Mutating a minibinder against a bacterial nucleotidyltransferase domain

The target is a nucleotidyltransferase domain-containing protein from an Anaerolineae bacterium, and the sequence used here may be just one domain of it. The site of interest spans a helix, a neighboring strand and the loops around them.

Target sequence: MDATGTDAYAEYIIGWREHERQTLRRIQERAVHAKAAAEKCARFLATTYKVQRVWLFGSLVQPTRTHARTDIDLAVEGLAPDAYFAALAGMYALVEPGVEIDLVPIEIAQPAIRQRILSEGQVLYESQHDSGSDC

Starting minibinder, 68 residues: SKEETIELIKKLIKQFRDLEKFFTKEIKEAKEKGDKERTELNTTYAILIGIVFIMEVLKLLIEIAKSQ

Structure prediction before any mutation:
Amino acid sequence: MDATGTDAYAEYIIGWREHERQTLRRIQERAVHAKAAAEKCARFLATTYKVQRVWLFGSLVQPTRTHARTDIDLAVEGLAPDAYFAALAGMYALVEPGVEIDLVPIEIAQPAIRQRILSEGQVLYESQHDSGSDC
Amino acid sequence: SKEETIELIKKLIKQFRDLEKFFTKEIKEAKEKGDKERTELNTTYAILIGIVFIMEVLKLLIEIAKSQ
Repeated sequence: MDATGTDAYAEYIIGWREHERQTLRRIQERAVHAKAAAEKCARFLATTYKVQRVWLFGSLVQPTRTHARTDIDLAVEGLAPDAYFAALAGMYALVEPGVEIDLVPIEIAQPAIRQRILSEGQVLYESQHDSGSDC
Repeated sequence: SKEETIELIKKLIKQFRDLEKFFTKEIKEAKEKGDKERTELNTTYAILIGIVFIMEVLKLLIEIAKSQ
């Protein structure tokens, strides 16, 4: 193109700062959409499989770079083992293409992962909480 | 569609491989500690999970075949 050296430097700095802001905005927008999808999946697990608790954890709780498009990390308590793959398939029908779902039964999670989910995870559904909120 | 079903099968295969790795590790650890009860439970779970996985994939494959 025909920009001079001084103009090119100024445009580079402006473009870099604008790219940084757009990158942060995209990260926030992805997090909002993924959290909404996670809540939809939690309601599906609660209504269809009568699970006891569902947590959101991982990158959506603390937005760190994960490779690829892994967007939703869920932990579940009370999902029958023979329903695991049917439930996972059902959740994939609820989200947009390209979203990755990791579903961890809390009962078989490694101790370190279980502690992280319990201490850092966000509870999306709890069956006793639903009963206690009818006041 | 057929393409959405194939993608779903791929995602189920990925998750099954992750579960297989988990149960392989748990069974090895239980055997090393001599914990027969935990070894038997994890082995039974792994077999059940494998059967359920195969049944779910077969169901999806049958749906693809019926669409022809």

All structures and effects on binding come from computer modelling, not from measurement. Each mutant is compared with the parent sequence, meaning the best design up to that point.

What happens when F16A trims an aromatic side chain in the binder's first helix? Result: predicted affinity decreases. Alanine offers much less hydrophobic surface than phenylalanine, but neither design has a reliable position on the target, so no specific contact explains the loss.

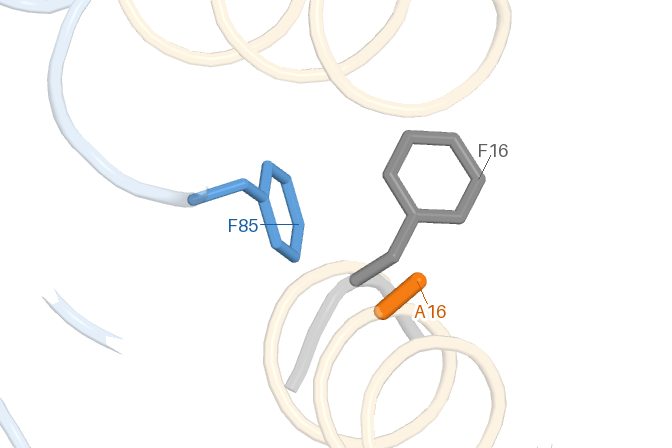
F16A near target F85, with the old side chain in gray, the new one in orange and the target in blue. The close-ups each come from a single predicted structure, whose polar contacts are dashed; the description keeps to bonds found in a majority of the models.

What does Y45V do in the binder's second helix? Result: it is expected to reduce affinity. Valine is shorter than tyrosine and less suited to helices. Either could matter, though the binding geometry is uncertain before and after.

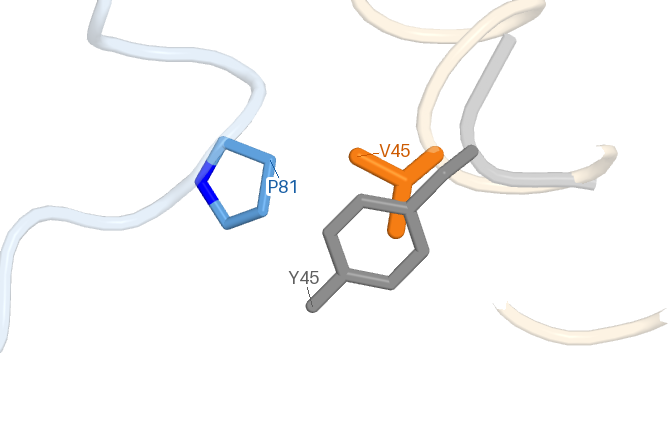
Y45V beside target P81.

How does the somewhat larger isoleucine of Y45I fare? Result: predicted affinity decreases here too. The binder's placement remains unresolved, but the valine and isoleucine mutants together suggest that a branched hydrocarbon is a poor substitute for this ring.

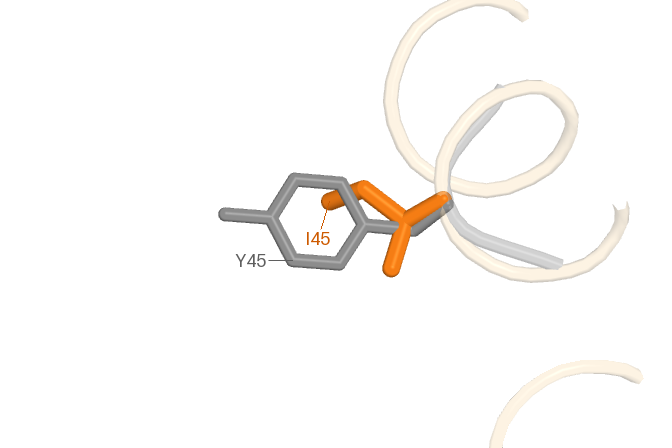
Y45I, with the parent binder overlaid on the mutant's pose and no target residue near enough to draw.

What if Q15V puts a hydrophobic residue in place of a polar one in the first helix? Result: the mutation is expected to reduce affinity. Valine lacks glutamine's reach and its hydrogen-bonding amide, although neither complex is clear enough to identify a lost partner.

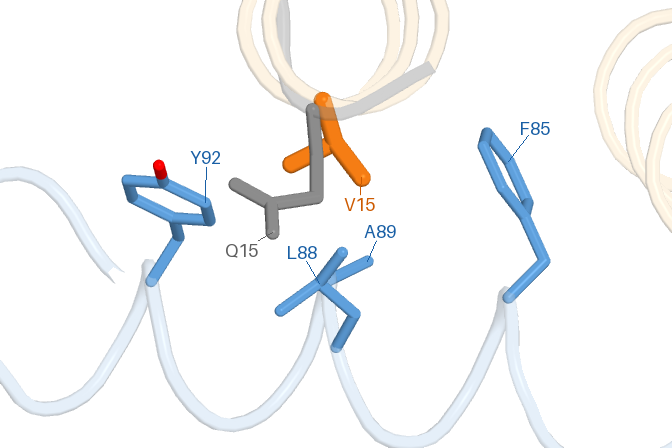
Q15V with target F85, L88, A89 and Y92, the parent binder overlaid on the mutant's pose.

Does shortening a first-helix leucine with L12V matter? Result: predicted affinity decreases. Both residues are hydrophobic, which points to size or helix preference, but there are no dependable contacts to check this against.

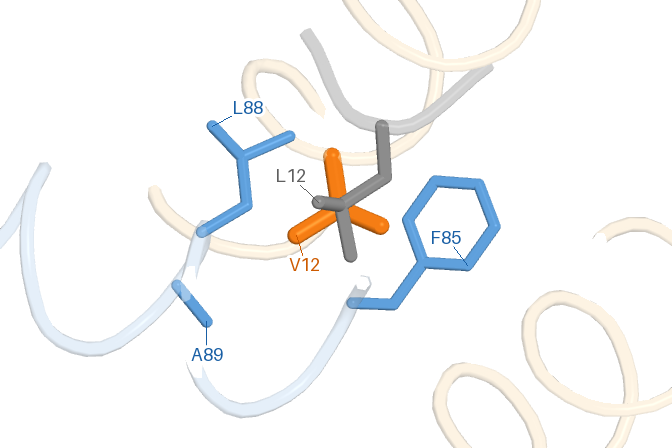
L12V near target F85, L88 and A89.

How about adding a positive charge to the second helix with I49R? Result: a decrease in affinity is predicted. Arginine is costly to bury, which is one possible reason, though neither design docks convincingly. The starting design remains the parent sequence.

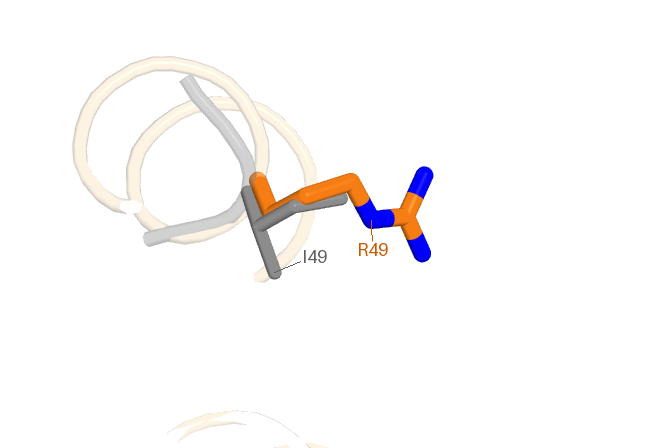
I49R, with the parent binder overlaid on the mutant's pose and no target residue within drawing range.

What does a bigger ring do in the second helix, with Y45W? Result: predicted affinity increases, and this mutant becomes the parent sequence. Unlike the tyrosine version, it takes up a well-defined position, with W45 against target P81, P105 and I108. Proline rings sit well on aromatic faces, and the broad indole probably spans this patch better than tyrosine, valine or isoleucine can.

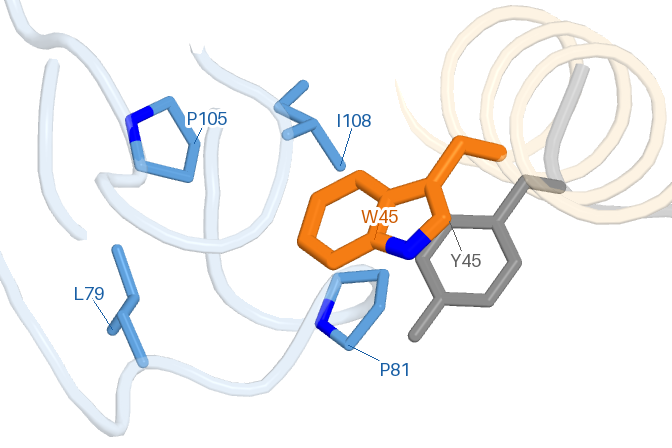
Y45W among target L79, P81, P105 and I108.

And a tryptophan early in the first helix, L8W? Result: predicted affinity decreases sharply. Binder L8 rests against A89 and Y92 on the target helix, whereas the mutant can no longer be placed reliably. The indole may be too bulky for that space.

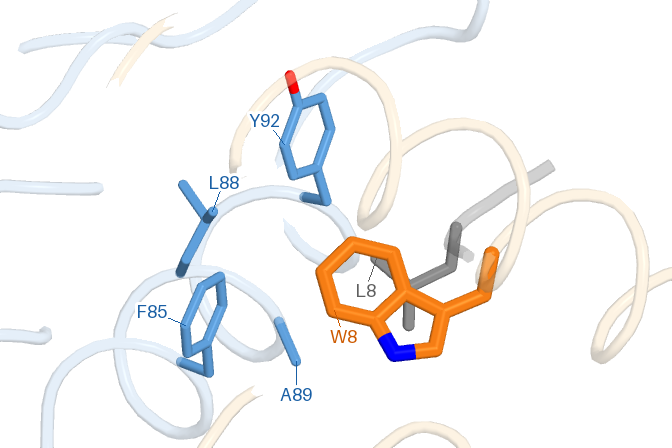
L8W with target F85, L88, A89 and Y92.

What comes of removing a charge farther along that helix with K25L? Result: predicted affinity is essentially unchanged, so the parent sequence stays. K25 only grazes target Q110, and leucine finds no lasting partner. Elsewhere, binder K14 gains a salt bridge to target E100 and binder F22 meets target A109, with no evident net benefit.

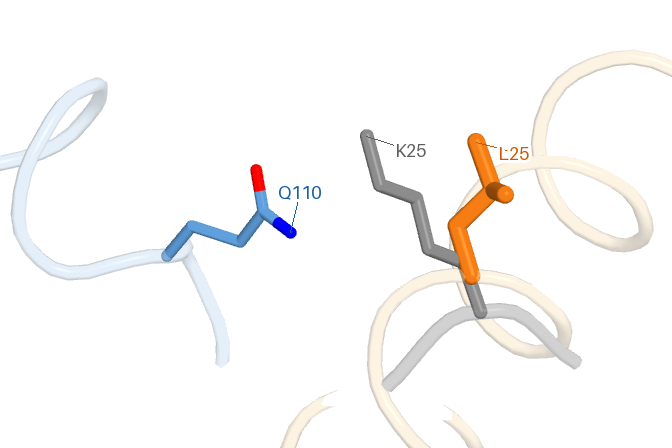
K25L near target Q110.

How does the second helix respond to lysine, in W45K? Result: this is expected to reduce affinity greatly. The ring that covers target P81, P105 and I108 is gone, and the binding geometry becomes uncertain again. A thin, charged chain seems unable to replace a broad aromatic surface.

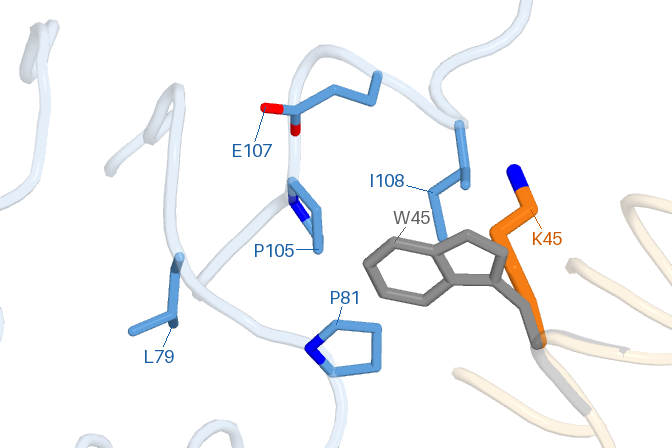
W45K overlaid on the parent's pose, with target L79, P81, P105, E107 and I108.

What is the effect of K11V in the first helix? Result: there is a large decrease in predicted affinity. Binder K11 lies against target Y92, while the valine mutant has no trustworthy placement. Lysine's long hydrocarbon stem can rest along an aromatic ring, and valine may be too short to do the same.

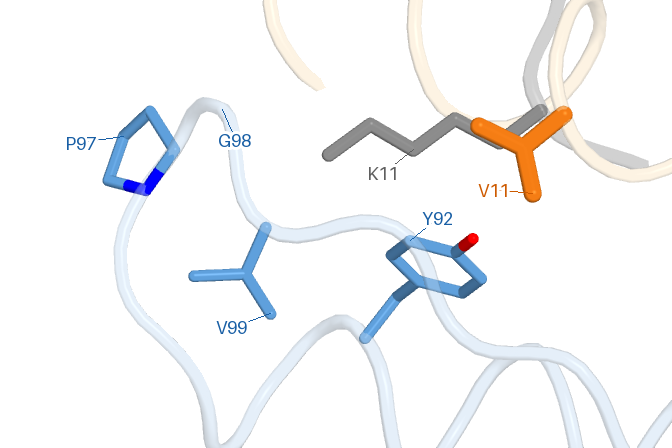
K11V with target Y92, P97, G98 and V99.

What if D18K reverses a charge in the first helix? Result: it is expected to enhance affinity, and it joins Y45W in the parent sequence. D18 has no consistent target partner, while K18 brushes target D102, and binder K14 gains a salt bridge with target E100. That bridge also appears with K25L without helping, so the likelier reason is a better charge match to this acidic strand.

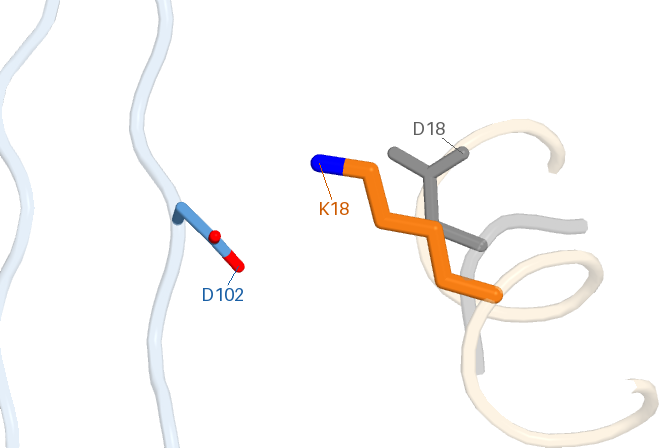
D18K near target D102.

How does L12V behave in this updated parent sequence? Result: predicted affinity decreases, as it does in the starting design. This time the contacts offer an explanation. Binder L12 touches target F85, L88 and A89, but valine reaches only F85, probably leaving the hydrophobic face of the target helix less well covered.

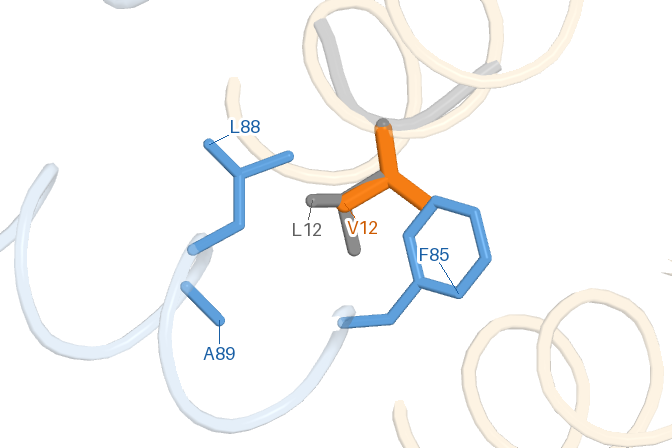
L12V alongside target F85, L88 and A89.

What about exchanging one polar residue for another in the first helix, with Q15H? Result: predicted affinity decreases steeply. Glutamine hydrogen bonds to target Y84 and D102 and nestles against Y84 and L88. Histidine touches target L88, Y92 and D102, and hydrogen bonds instead to Y92 and the I101 backbone. These new contacts apparently cannot replace the amide's link between Y84 and D102, which valine could not supply either.

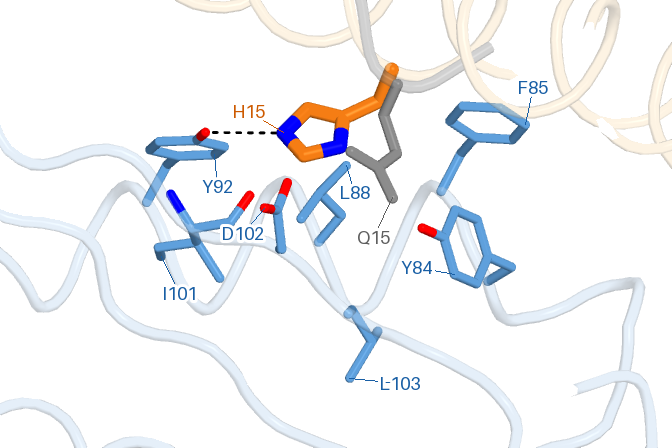
Q15H among target Y84, F85, L88, Y92, I101, D102 and L103.

What follows when K11G removes a first-helix side chain altogether? Result: it is expected to reduce affinity substantially. In the current parent sequence, K11 leans on target Y92 and hydrogen bonds to the backbone of target V99, while the mutant lacks a clear binding mode. As with valine, lost reach is a plausible cause, and glycine may also loosen the helix.

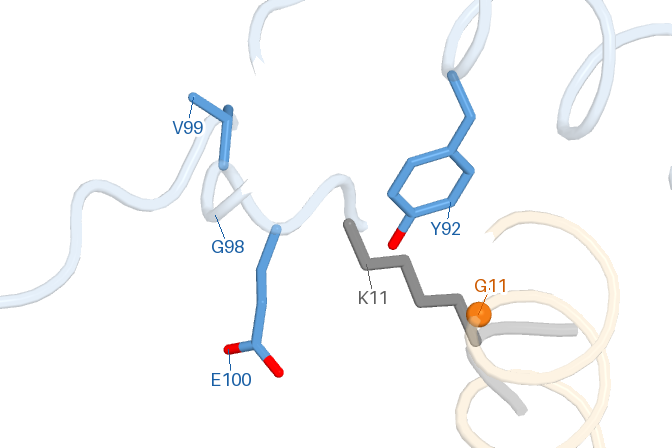
K11G with target Y92, G98, V99 and E100.

How does a single ring fare early in the first helix, with L8F? Result: a large decrease in affinity is predicted. Leucine's fit against target A89 and Y92 gives way to an ill-defined complex. Since tryptophan behaves similarly, this spot seems to suit a moderate aliphatic side chain better than a rigid ring.

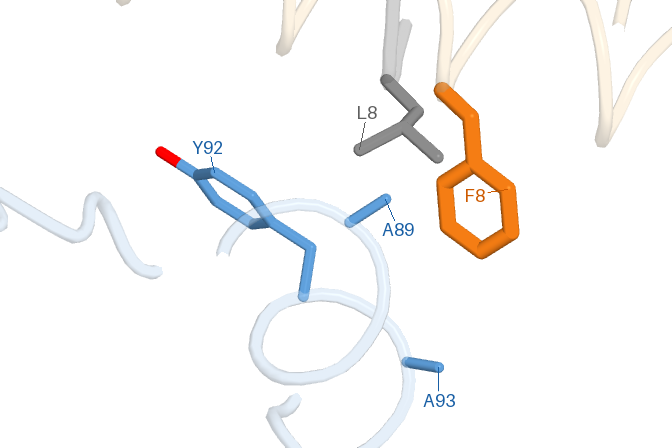
L8F beside target A89, Y92 and A93.

What does swapping an acid for an aromatic do in the second helix, with E56W? Result: predicted affinity decreases markedly. Glutamate contacts target F85 and A86. Tryptophan keeps these and adds A89, while binder R38 picks up target P111. The contacts do not explain the decrease, a reminder that touching more of the target need not improve a design.

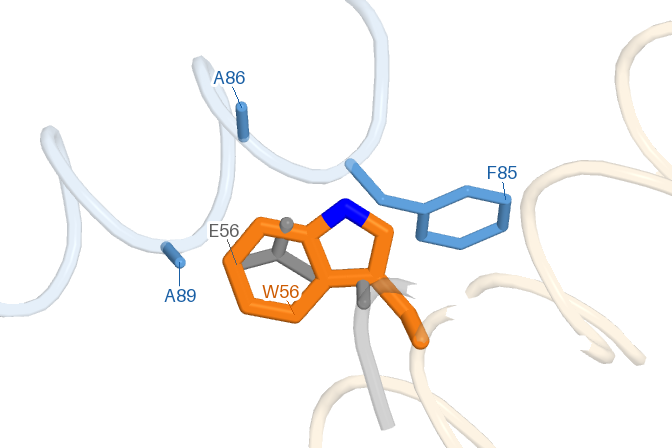
E56W with target F85, A86 and A89.

What happens when V52S places a small hydroxyl in the second helix? Result: predicted affinity increases strongly, and the mutation enters the parent sequence. Valine simply rests against target D82. Serine touches D82 and F85 and hydrogen bonds to the target backbone at D82, Y84 and F85. These residues lie near the start of a helix, where backbone groups often lack partners, so serine may act as a cap.

Other contacts shift too. Binder Q15, W45 and L48 gain contact with target F85, E107 and D82, respectively, while binder F22 loses target Q110. The smaller side chain may let the two proteins settle closer together.

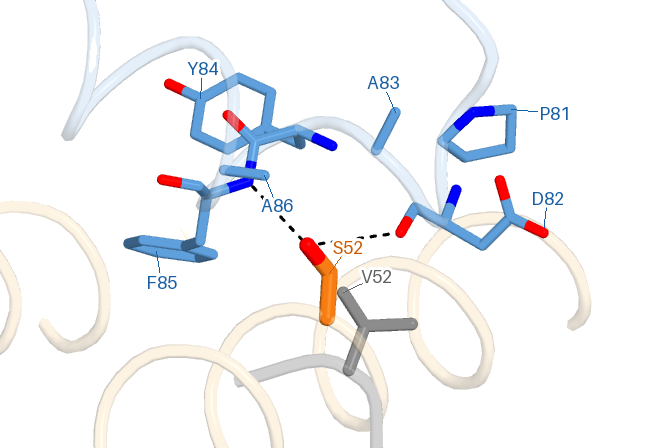
V52S beside the target stretch from P81 to A86.

What does replacing a first-helix ring with a branched chain do, in F22I? Result: predicted affinity holds about steady, and the parent sequence keeps F22. Phenylalanine lies against target I108, whereas isoleucine only skims target Q110. Binder K18 gains a salt bridge with target D102, which may offset the lost packing.

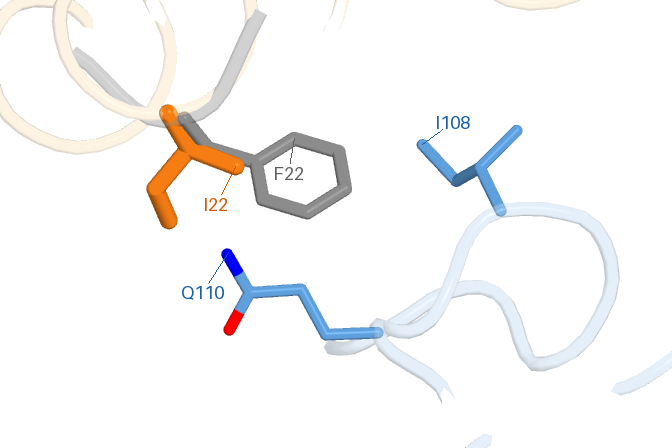
F22I near target I108 and Q110.

The best design overall carries Y45W, D18K and V52S. Its predicted affinity is far higher than that of the starting design, and its interface is modelled with confidence.

Final sequence: SKEETIELIKKLIKQFRKLEKFFTKEIKEAKEKGDKERTELNTTWAILIGISFIMEVLKLLIEIAKSQ

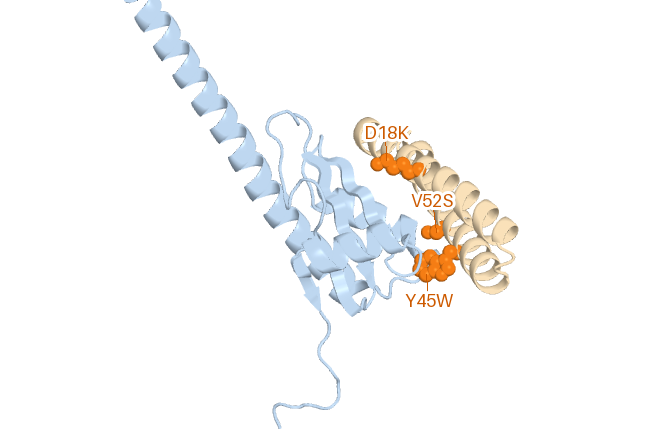
The whole final complex, with the target in pale blue, the binder in pale orange and the side chains of Y45W, D18K and V52S as orange spheres.

The predictions favor a binder that covers the hydrophobic face of the target helix. Binder L12, F16, L19, I49 and F53 gather around target F85, with E56 alongside, while binder L8 meets target A89 and Y92. Leucine is preferred over the alternatives tried at positions 8 and 12. Position 45 does best with a broad aromatic, tryptophan, across target P81, P105 and I108, and binder F22 and F23 also touch I108.

Around that core, the predictions favor well-placed polar groups on the binder: a small hydroxyl at 52 for the backbone at the start of the target helix, glutamine at 15 to link target Y84 and D102, and a long lysine at 11 to reach target Y92 and V99. Lysines at 14 and 18 complement the target's acidic strand, while positions 22 and 25 tolerate the mutations tried. The changes to avoid, by these predictions, are rings at 8, shorter side chains at 11, 12 or 16, valine or histidine at 15, nonaromatic residues at 45, arginine at 49 and tryptophan at 56.